Scientist: The target is an acetyltransferase from Enterococcus: MEIREAKAEDLQQINLLFQTAKGVPTVKIKEYDLQNPTRISVVAEVKQSNGTPKLIAFGQAFQIDKTVGIRSGKLVEKVFIAIEEEEKVQTEFIKYWLLAAKKRKIADFFIDLL

The starting binder is a nanobody, numbered sequentially along its chain, as is the target: EVQVVESGGGLVQPGGSLRLSCAASGFTFTPSSNYIAWYRQAPGNQHERVAIILNPGFTDYPDSVKGRFTISRDNAKNTGYLQMNSLKSEDTAVYYCARITYSRARGFFVAYWGQGTQVTVSS

Computed backbone of the complex, before any changes:
């Protein structure tokens, strides 16, 4: 399983995850959502038995900034969907977001969704 | 009923050490789906995360405490720990243990907070 940044060419498979998963609101991810600098978009990719890659999960963490023009806000997870290995993917995505937040010098990664 | 209780706070001199504990009861705890974080809040400030542990192999700290604070967990006891060494006056705050979990409806969220334990670093 490879954890990597989502790319524009992933859009079709990302949106298929939302259409395939039960009990999840329909969300359509667009290219500008992946290109948004306030988001950190990530996918989990596995190699199928025929050698072709398959996406099994997608997630976005959102930088929330209450001050105009300042990127000192916190990163909040907003979107997560996995069709396989959900617990492993959860851990790997949080690792990815923590490392990415440090690279962007975001002071805190806080899950603020109570 | 789920309960989270922090303990181990107190008054300590600069350069001293404290070990905080975060005991939880009333739920099944798996390391891969339930993470432990420590936050602190001084009067007038927002919460600051000072440590997170996802599993035994991954921990993370902000630069302000890296090298001084160590988070750990004992899953058999449903307990997290924060070892705080080389304490400074700026570490004075109420320290909260957070248990982070996942649901499909909410994503990742803080499921439980403790009441907090006061840490005061003063001469």
């Amino acid at each position: 399983m490879e954890i990597r940044e989502a790319k524009a060419e992933d859009l079709q498979q990302i949106n298929l995850l939302f259409q395939t998963a039960k009990g999840v609101p329909t969300v359509k991810i667009k290219e500008y959502d992946l290109q948004n600098p306030t988001r950190i978009s990530v996918v989990a990719e596995v190699k199928q038995s025929n050698g072709t890659p398959k996406l099994i999960a997608f997630g976005q963490a959102f930088q929330i900034d209450k001050t105009v023009g300042i990127r000192s806000g916190k990163l909040v997870e907003k979107v997560f969907i996995a069709i396989e290995e959900e617990e492993k993917v959860q851990t790997e995505f949080i690792k990815y977001w923590l490392l990415a937040a440090k690279k962007r010098k975001i002071a805190d990664f806080f899950i603020d969704l109570l | 009923e789920v309960q989270v209780v922090e303990s181990g706070g107190g008054l300590v001199q600069p350069g001293g050490s404290l070990r905080l504990s975060c005991a939880a009861s009333g739920f099944t705890f798996t390391p891969s789906s339930n993470y432990i974080a420590w936050y602190r809040q001084a009067p007038g400030n927002q919460h600051e995360r000072v440590a997170i542990i996802l599993n035994p192999g991954f921990t993370d700290y902000p630069d302000s405490v890296k090298g001084r604070f160590t988070i750990s967990r004992d899953n058999a006891k449903n307990t997290g720990y924060l070892q705080m060494n080389s304490l400074k006056s700026e570490d004075t705050a109420v320290y909260y243990c957070a248990r982070i979990t996942y649901s499909r409806a909410r994503g990742f969220f803080v499921a439980y907070w403790g009441q907090g334990t006061q840490v005061t670093v003063s001469s």

Where do they meet?

Colleague: Largely along a target helix. The binder's CDR1 hydrogen-bonds to target E87 and T91, while CDR2 covers target I94, K95 and L98 and pairs with K102. CDR3 reaches target E86, Q90 and W97, plus strand residues E77 and F80. All structures here are predicted, and every verdict on binding is computed from them, not measured.

Scientist: Does D60T make this nanobody a weaker binder?

Colleague: Yes, it is predicted to be far weaker. Binder D60, in CDR2, forms a salt bridge with target K102. Threonine has no charge to offer the lysine, and the candidate finds no reliable pose, which suggests that this pairing helps anchor the loop. D60 stays.

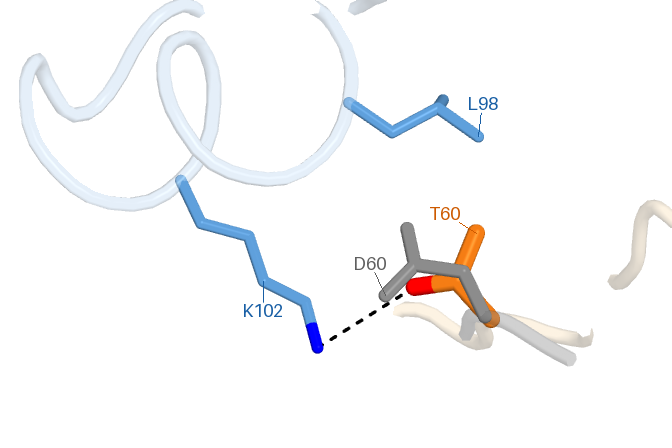
D60T is shown near target L98 and K102, with the old side chain gray, the new one orange and target residues blue. The close-ups each come from a single predicted structure, whose polar contacts are dashed; a bond that most other predictions lack is treated as absent in the text.

Scientist: Is the L54E variant going to bind the target worse?

Colleague: Yes, much worse in the prediction. Binder L54, also in CDR2, rests against target I94. With glutamate, the binder cannot be placed with confidence. The likely trouble is the cost of pulling a charge out of water onto a hydrophobic surface.

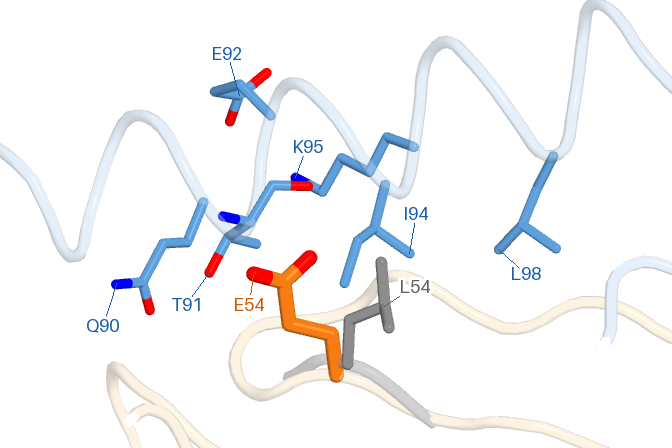
L54E is overlaid on the earlier pose, near target T91, I94, K95 and L98.

Scientist: True or false: compared with the running best, S32R changes binding very little.

Colleague: True, as modelled. Binder S32, in CDR1, hydrogen-bonds to target E87, whereas arginine only grazes it. Opposite charges do not guarantee a salt bridge, and serine stays.

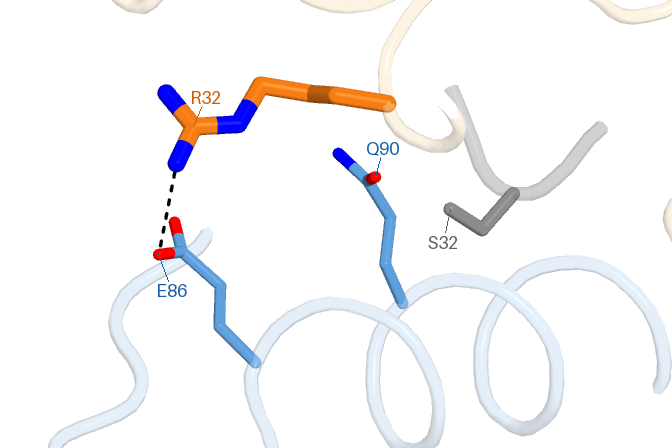
S32R is shown near target E86 and Q90, with the old binder laid onto the new pose.

Scientist: Is L54W/R106W harmful or helpful?

Colleague: Very harmful to predicted binding. Binder L54 lies against target I94, while R106 in CDR3 has no steady partner, and the candidate has no dependable pose. Tryptophan may be too bulky at 54, but the two substitutions cannot be judged separately.

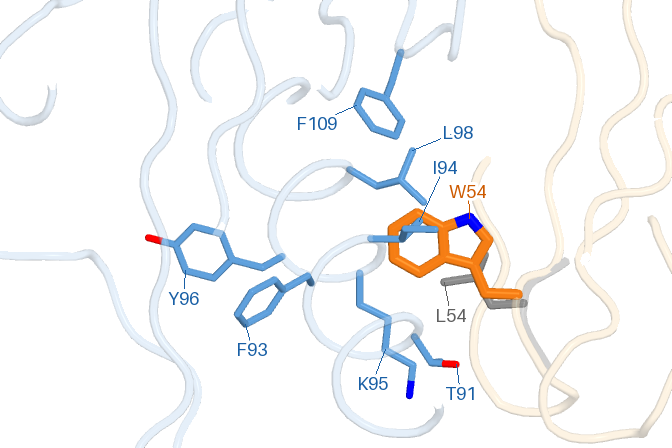
The L54W substitution is overlaid on the earlier pose, near target T91, I94, K95 and L98.

Scientist: Does P56D weaken the binder?

Colleague: No, it is predicted to strengthen it. Binder P56, in CDR2, makes no lasting contact, but aspartate forms a salt bridge with target K95. That attraction seems to outweigh the repulsion from nearby target E92. Binder S32 also gains packing against target E87. This candidate becomes the running best.

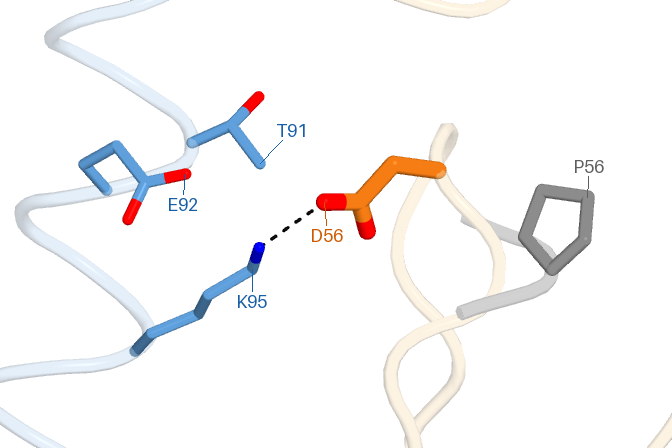
P56D is shown near target T91, E92 and K95, with the old binder laid onto the new pose.

Scientist: Will the I52F/G107N variant bind worse?

Colleague: Yes, it is expected to. In CDR2, phenylalanine at 52 adds target I94 to isoleucine's contact with L98. In CDR3, glycine at 107 brushes target K78, and asparagine only skims E77 through F80. The pose shifts: binder F109 replaces F108 against target I94, Y35 loses its hydrogen bond to target T91, and R106 loses a salt bridge it has with target D112 in the running best. Neither substitution is kept.

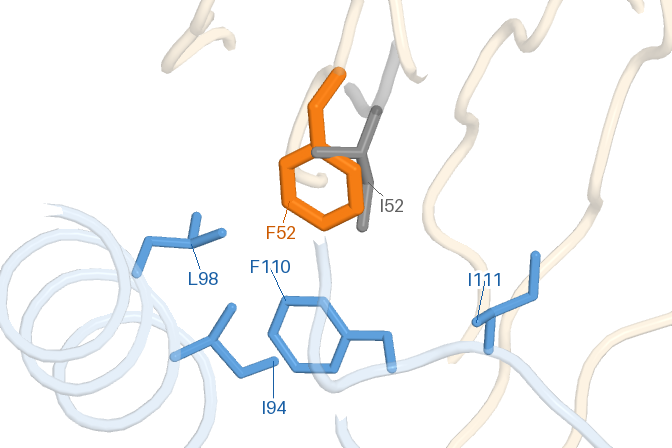
The I52F substitution is shown with target I94, L98, F110 and I111.

Scientist: True or false: Y35H makes little difference to binding.

Colleague: False; predicted binding improves. Binder Y35, in CDR1, hydrogen-bonds to target T91. Histidine sits against target I94 in a shifted pose, where binder N55 takes over the bond to T91 and R106 loses its bridge to target D112. The smaller ring may let the loops settle better on the helix. Y35H joins P56D in the running best.

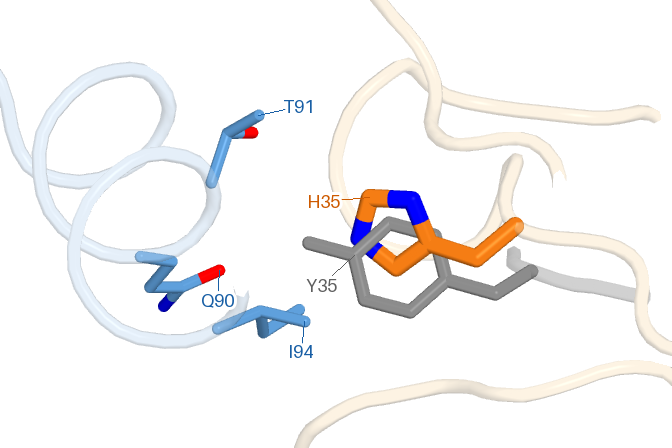
Y35H is shown with target Q90, T91 and I94.

Scientist: Is D56W harmful or helpful?

Colleague: Severely harmful, the prediction says. It removes the binder's salt bridge with target K95, and no trustworthy pose emerges. A large aromatic ring probably suits this charged spot poorly, even though it ends the repulsion from target E92.

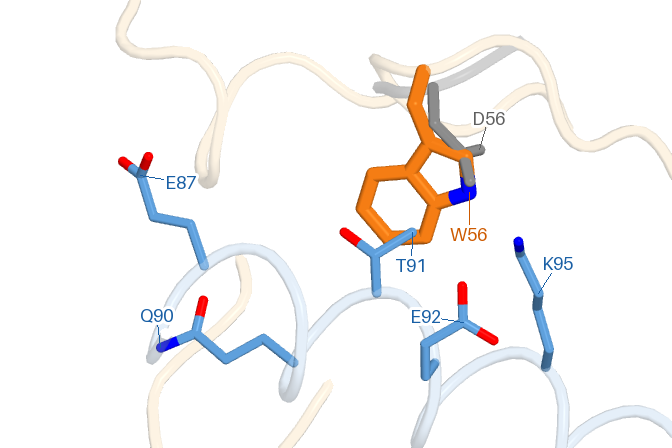
D56W is overlaid on the earlier pose, near target T91, E92 and K95.

Scientist: Does D56K make a weaker binder?

Colleague: Yes, a far weaker one as computed. Lysine gives up the bridge to target K95 without pairing with target E92. The pose moves, and binder L54 loses its packing against target T91. K95 therefore appears to be the partner that matters, and D56 stays.

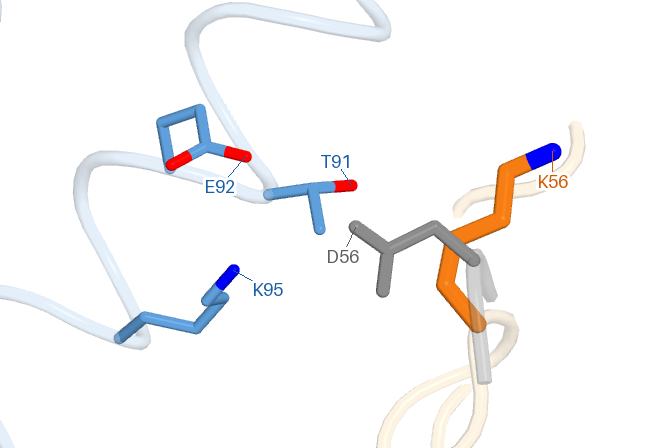
D56K is shown with target T91, E92 and K95.

Scientist: Is the I52F/N55Y variant going to bind worse?

Colleague: Yes, far worse by prediction. Binder I52 now only grazes target L98, and phenylalanine reaches I94, L98 and I111. But tyrosine at 55 loses asparagine's hydrogen bond and packing with target T91, and binder H35 comes off target I94. Both candidates containing I52F fare poorly despite its added packing, though neither isolates it.

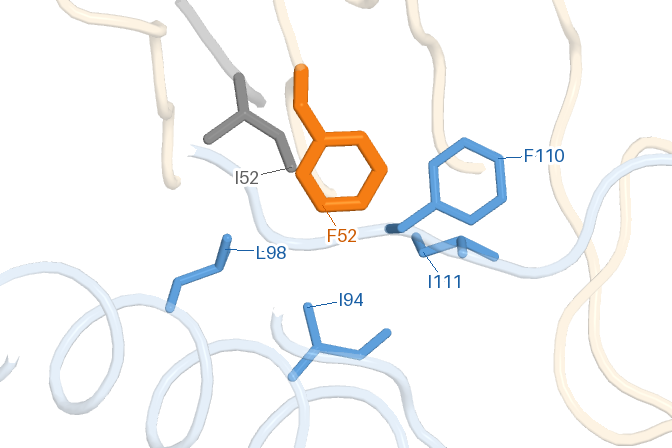
The I52F substitution is drawn beside target I94, L98, F110 and I111.

Scientist: True or false: compared with the running best, G107L/F108S changes binding very little.

Colleague: False; modelled binding improves. Binder G107 hardly reaches target E77, whereas leucine nestles against target F18, V24 and P25 and makes a backbone-to-backbone hydrogen bond with F80. Serine at 108 keeps only light contacts, giving up phenylalanine's backbone bond to target E77 and its packing with E77, Q90, I94 and W97.

Elsewhere, binder Y102 gains a bond to the backbone of target F80 and R104 meets target V24, while H47 leaves target L113. Covering the hydrophobic patch plausibly pays for the losses, but the credit belongs to the pair. Both enter the running best.

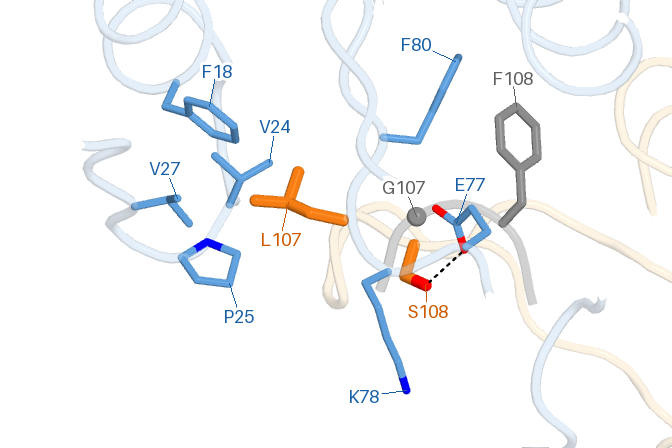
G107L/F108S is shown near target F18, V24, P25, E77 and F80, with the old binder laid onto the new pose.

Scientist: Does A111Y harm or help?

Colleague: It harms predicted binding. Binder A111, in CDR3, makes backbone-to-backbone hydrogen bonds with target D112 and L114 and touches L113. Tyrosine lies against target I111 instead. Binder Y112 also loses target L114, and S32 loses target E87. A small side chain probably lets the backbones approach closely, so alanine stays.

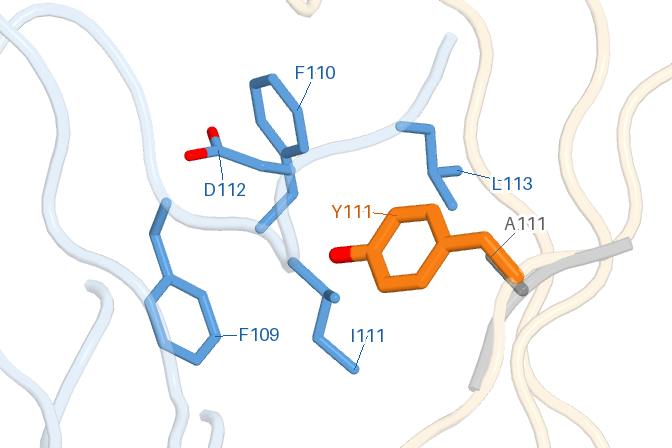
A111Y is shown with target I111, D112 and L113.

Scientist: Does L107W weaken binding?

Colleague: Yes, in the prediction. Tryptophan keeps the backbone bond to target F80 and the contact with V24, but trades F18 and P25 for A21, K22 and I81. Packing is also lost between binder R104 and target V24, and binder S32 and target E87. Leucine's shape seems to fit this patch better.

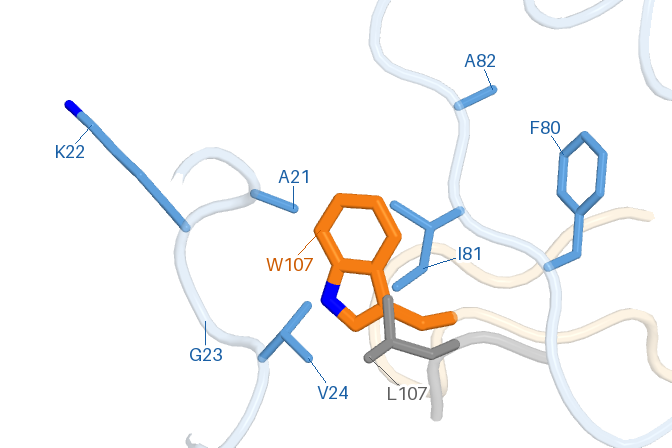
L107W is shown with target A21, K22, V24, F80 and I81.

Scientist: Is the S108R variant going to bind worse?

Colleague: No, it is expected to bind about equally. Binder S108 brushes target E77, K78 and F80, and arginine lies along K78. Any packing benefit may be offset by bringing two positive side chains together. Serine remains.

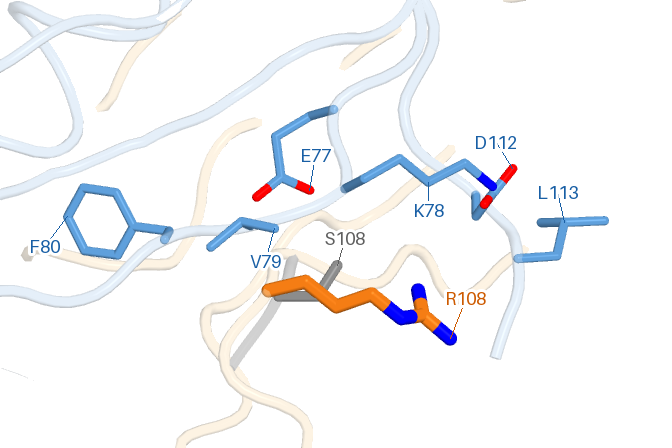
S108R is shown with target E77, K78 and F80.

Scientist: True or false: R106W/L107K leaves binding much as it is.

Colleague: False; computed binding deteriorates sharply. Tryptophan at 106 loses arginine's faint touch on target L114. Lysine at 107 keeps target V24 but loses F18, P25 and the bond to F80. The pose shifts, binder R104 leaves target V24, and binder A111 loses its backbone bonds. A charge on the hydrophobic patch is a plausible cause, though R106W may contribute.

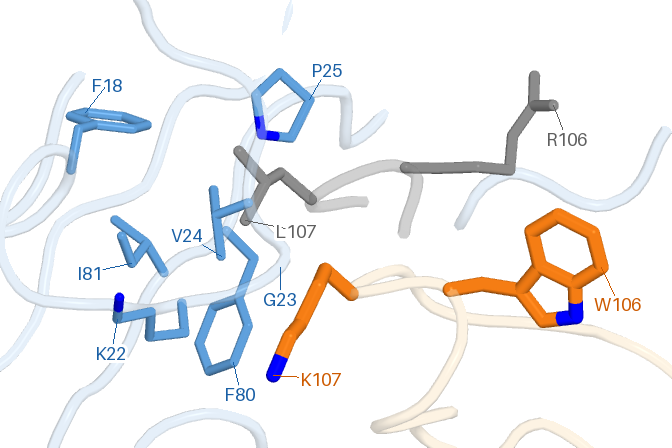
R106W/L107K is shown with target F18, V24, P25 and F80.

Scientist: Is L107G/S108N harmful or helpful?

Colleague: Harmful, according to the prediction. Glycine retains the backbone bond to target F80 but has no side chain to cover F18, V24 and P25. Asparagine improves on serine's light touch, resting against target K78 and bonding to its backbone, yet that apparently fails to replace the leucine's packing.

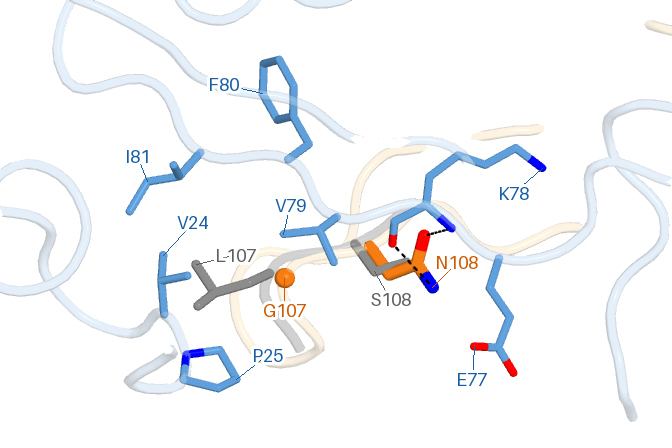
L107G/S108N is shown with target V24, P25, K78 and F80.

Scientist: Does S32D make the binder weaker?

Colleague: No, predicted binding is essentially unchanged. Aspartate still rests against target E87, but exchanges serine's hydrogen bond for a close like charge. The contacts don't explain why that is tolerated. S32 stays.

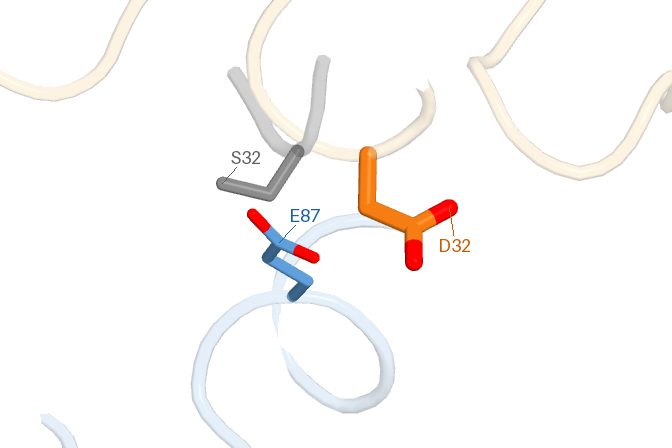
S32D is shown beside target E87.

Scientist: Will the S32F/F109Y variant bind worse?

Colleague: Yes, as modelled. Phenylalanine at 32 stays against target E87, losing that hydrogen bond but gaining a backbone bond to target Q90. Binder F109, in CDR3, contacts target E77, F80, Q90, I94 and I111. Tyrosine loses I111 and E77, including a backbone bond to the latter, while adding K78, W97 and a bond to the backbone of Q90.

Binder framework residue Y39 also switches from target F110 to D108 and I111, while binder D56 and R104 lose packing with target T91 and V24, respectively. The hydroxyl may reposition the ring, but either substitution could be responsible.

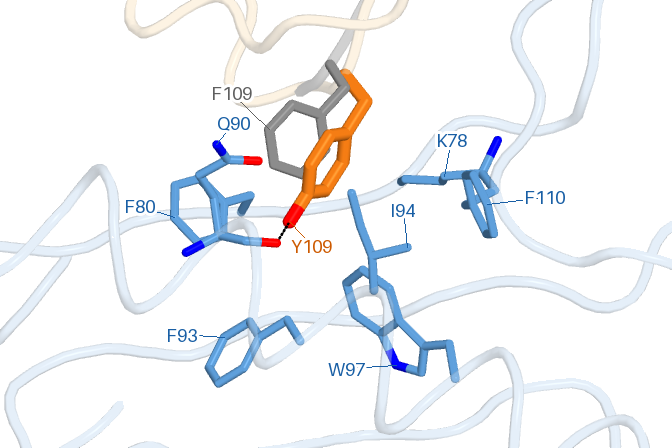
The F109Y substitution is shown with target K78, F80, Q90, I94 and W97.

Scientist: True or false: compared with the running best, N55S changes binding very little.

Colleague: True, by prediction. In the running best, binder N55 only grazes target T91, and serine does likewise. There seems to be little to lose or gain between these small polar residues, and N55 stays.

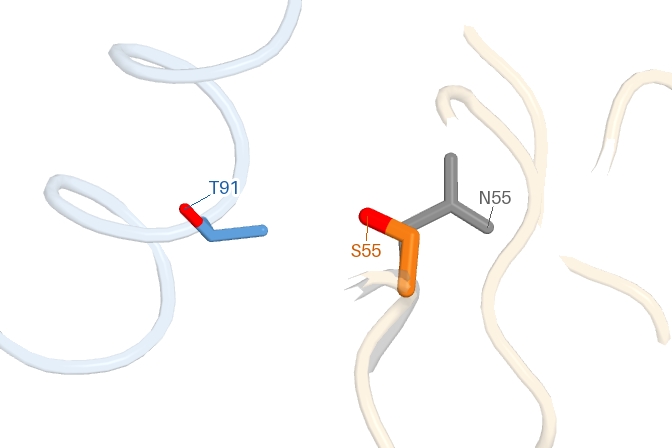
N55S is shown beside target T91.

Scientist: Which candidate is best overall?

Colleague: The one carrying Y35H/P56D/G107L/F108S, which is predicted to bind far better than the start and has a confidently modelled interface: EVQVVESGGGLVQPGGSLRLSCAASGFTFTPSSNHIAWYRQAPGNQHERVAIILNDGFTDYPDSVKGRFTISRDNAKNTGYLQMNSLKSEDTAVYYCARITYSRARLSFVAYWGQGTQVTVSS

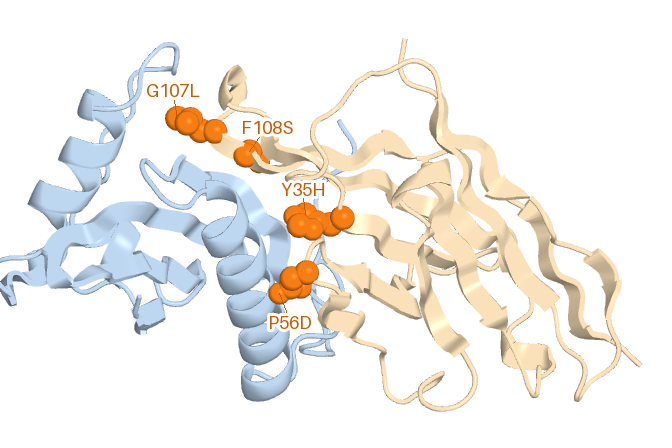
The final complex is shown with the target pale blue, the binder pale orange and the side chains that differ from the start as orange spheres.

Scientist: So what does this target want from a binder?

Colleague: Along the helix, the predictions favor aspartates at binder 56 and 60 to pair with target K95 and K102, with leucine at 54 and histidine at 35 against target I94. In CDR3, they favor leucine at 107 on target F18, V24 and P25, accompanied by serine or arginine at 108. Alanine at 111 suits backbone pairing with the target's tail, and the aromatic binder residues Y102 and F109 span strand and helix.

Binder position 32 tolerates either charge, and 55 accepts serine. The predictions disfavor removing either aspartate, placing an acid at 54, or enlarging 107 to tryptophan or 111 to tyrosine. Overall, they favor matched charges and hydrophobic side chains sized to fit, since added bulk often gains local contacts while losing others across the interface.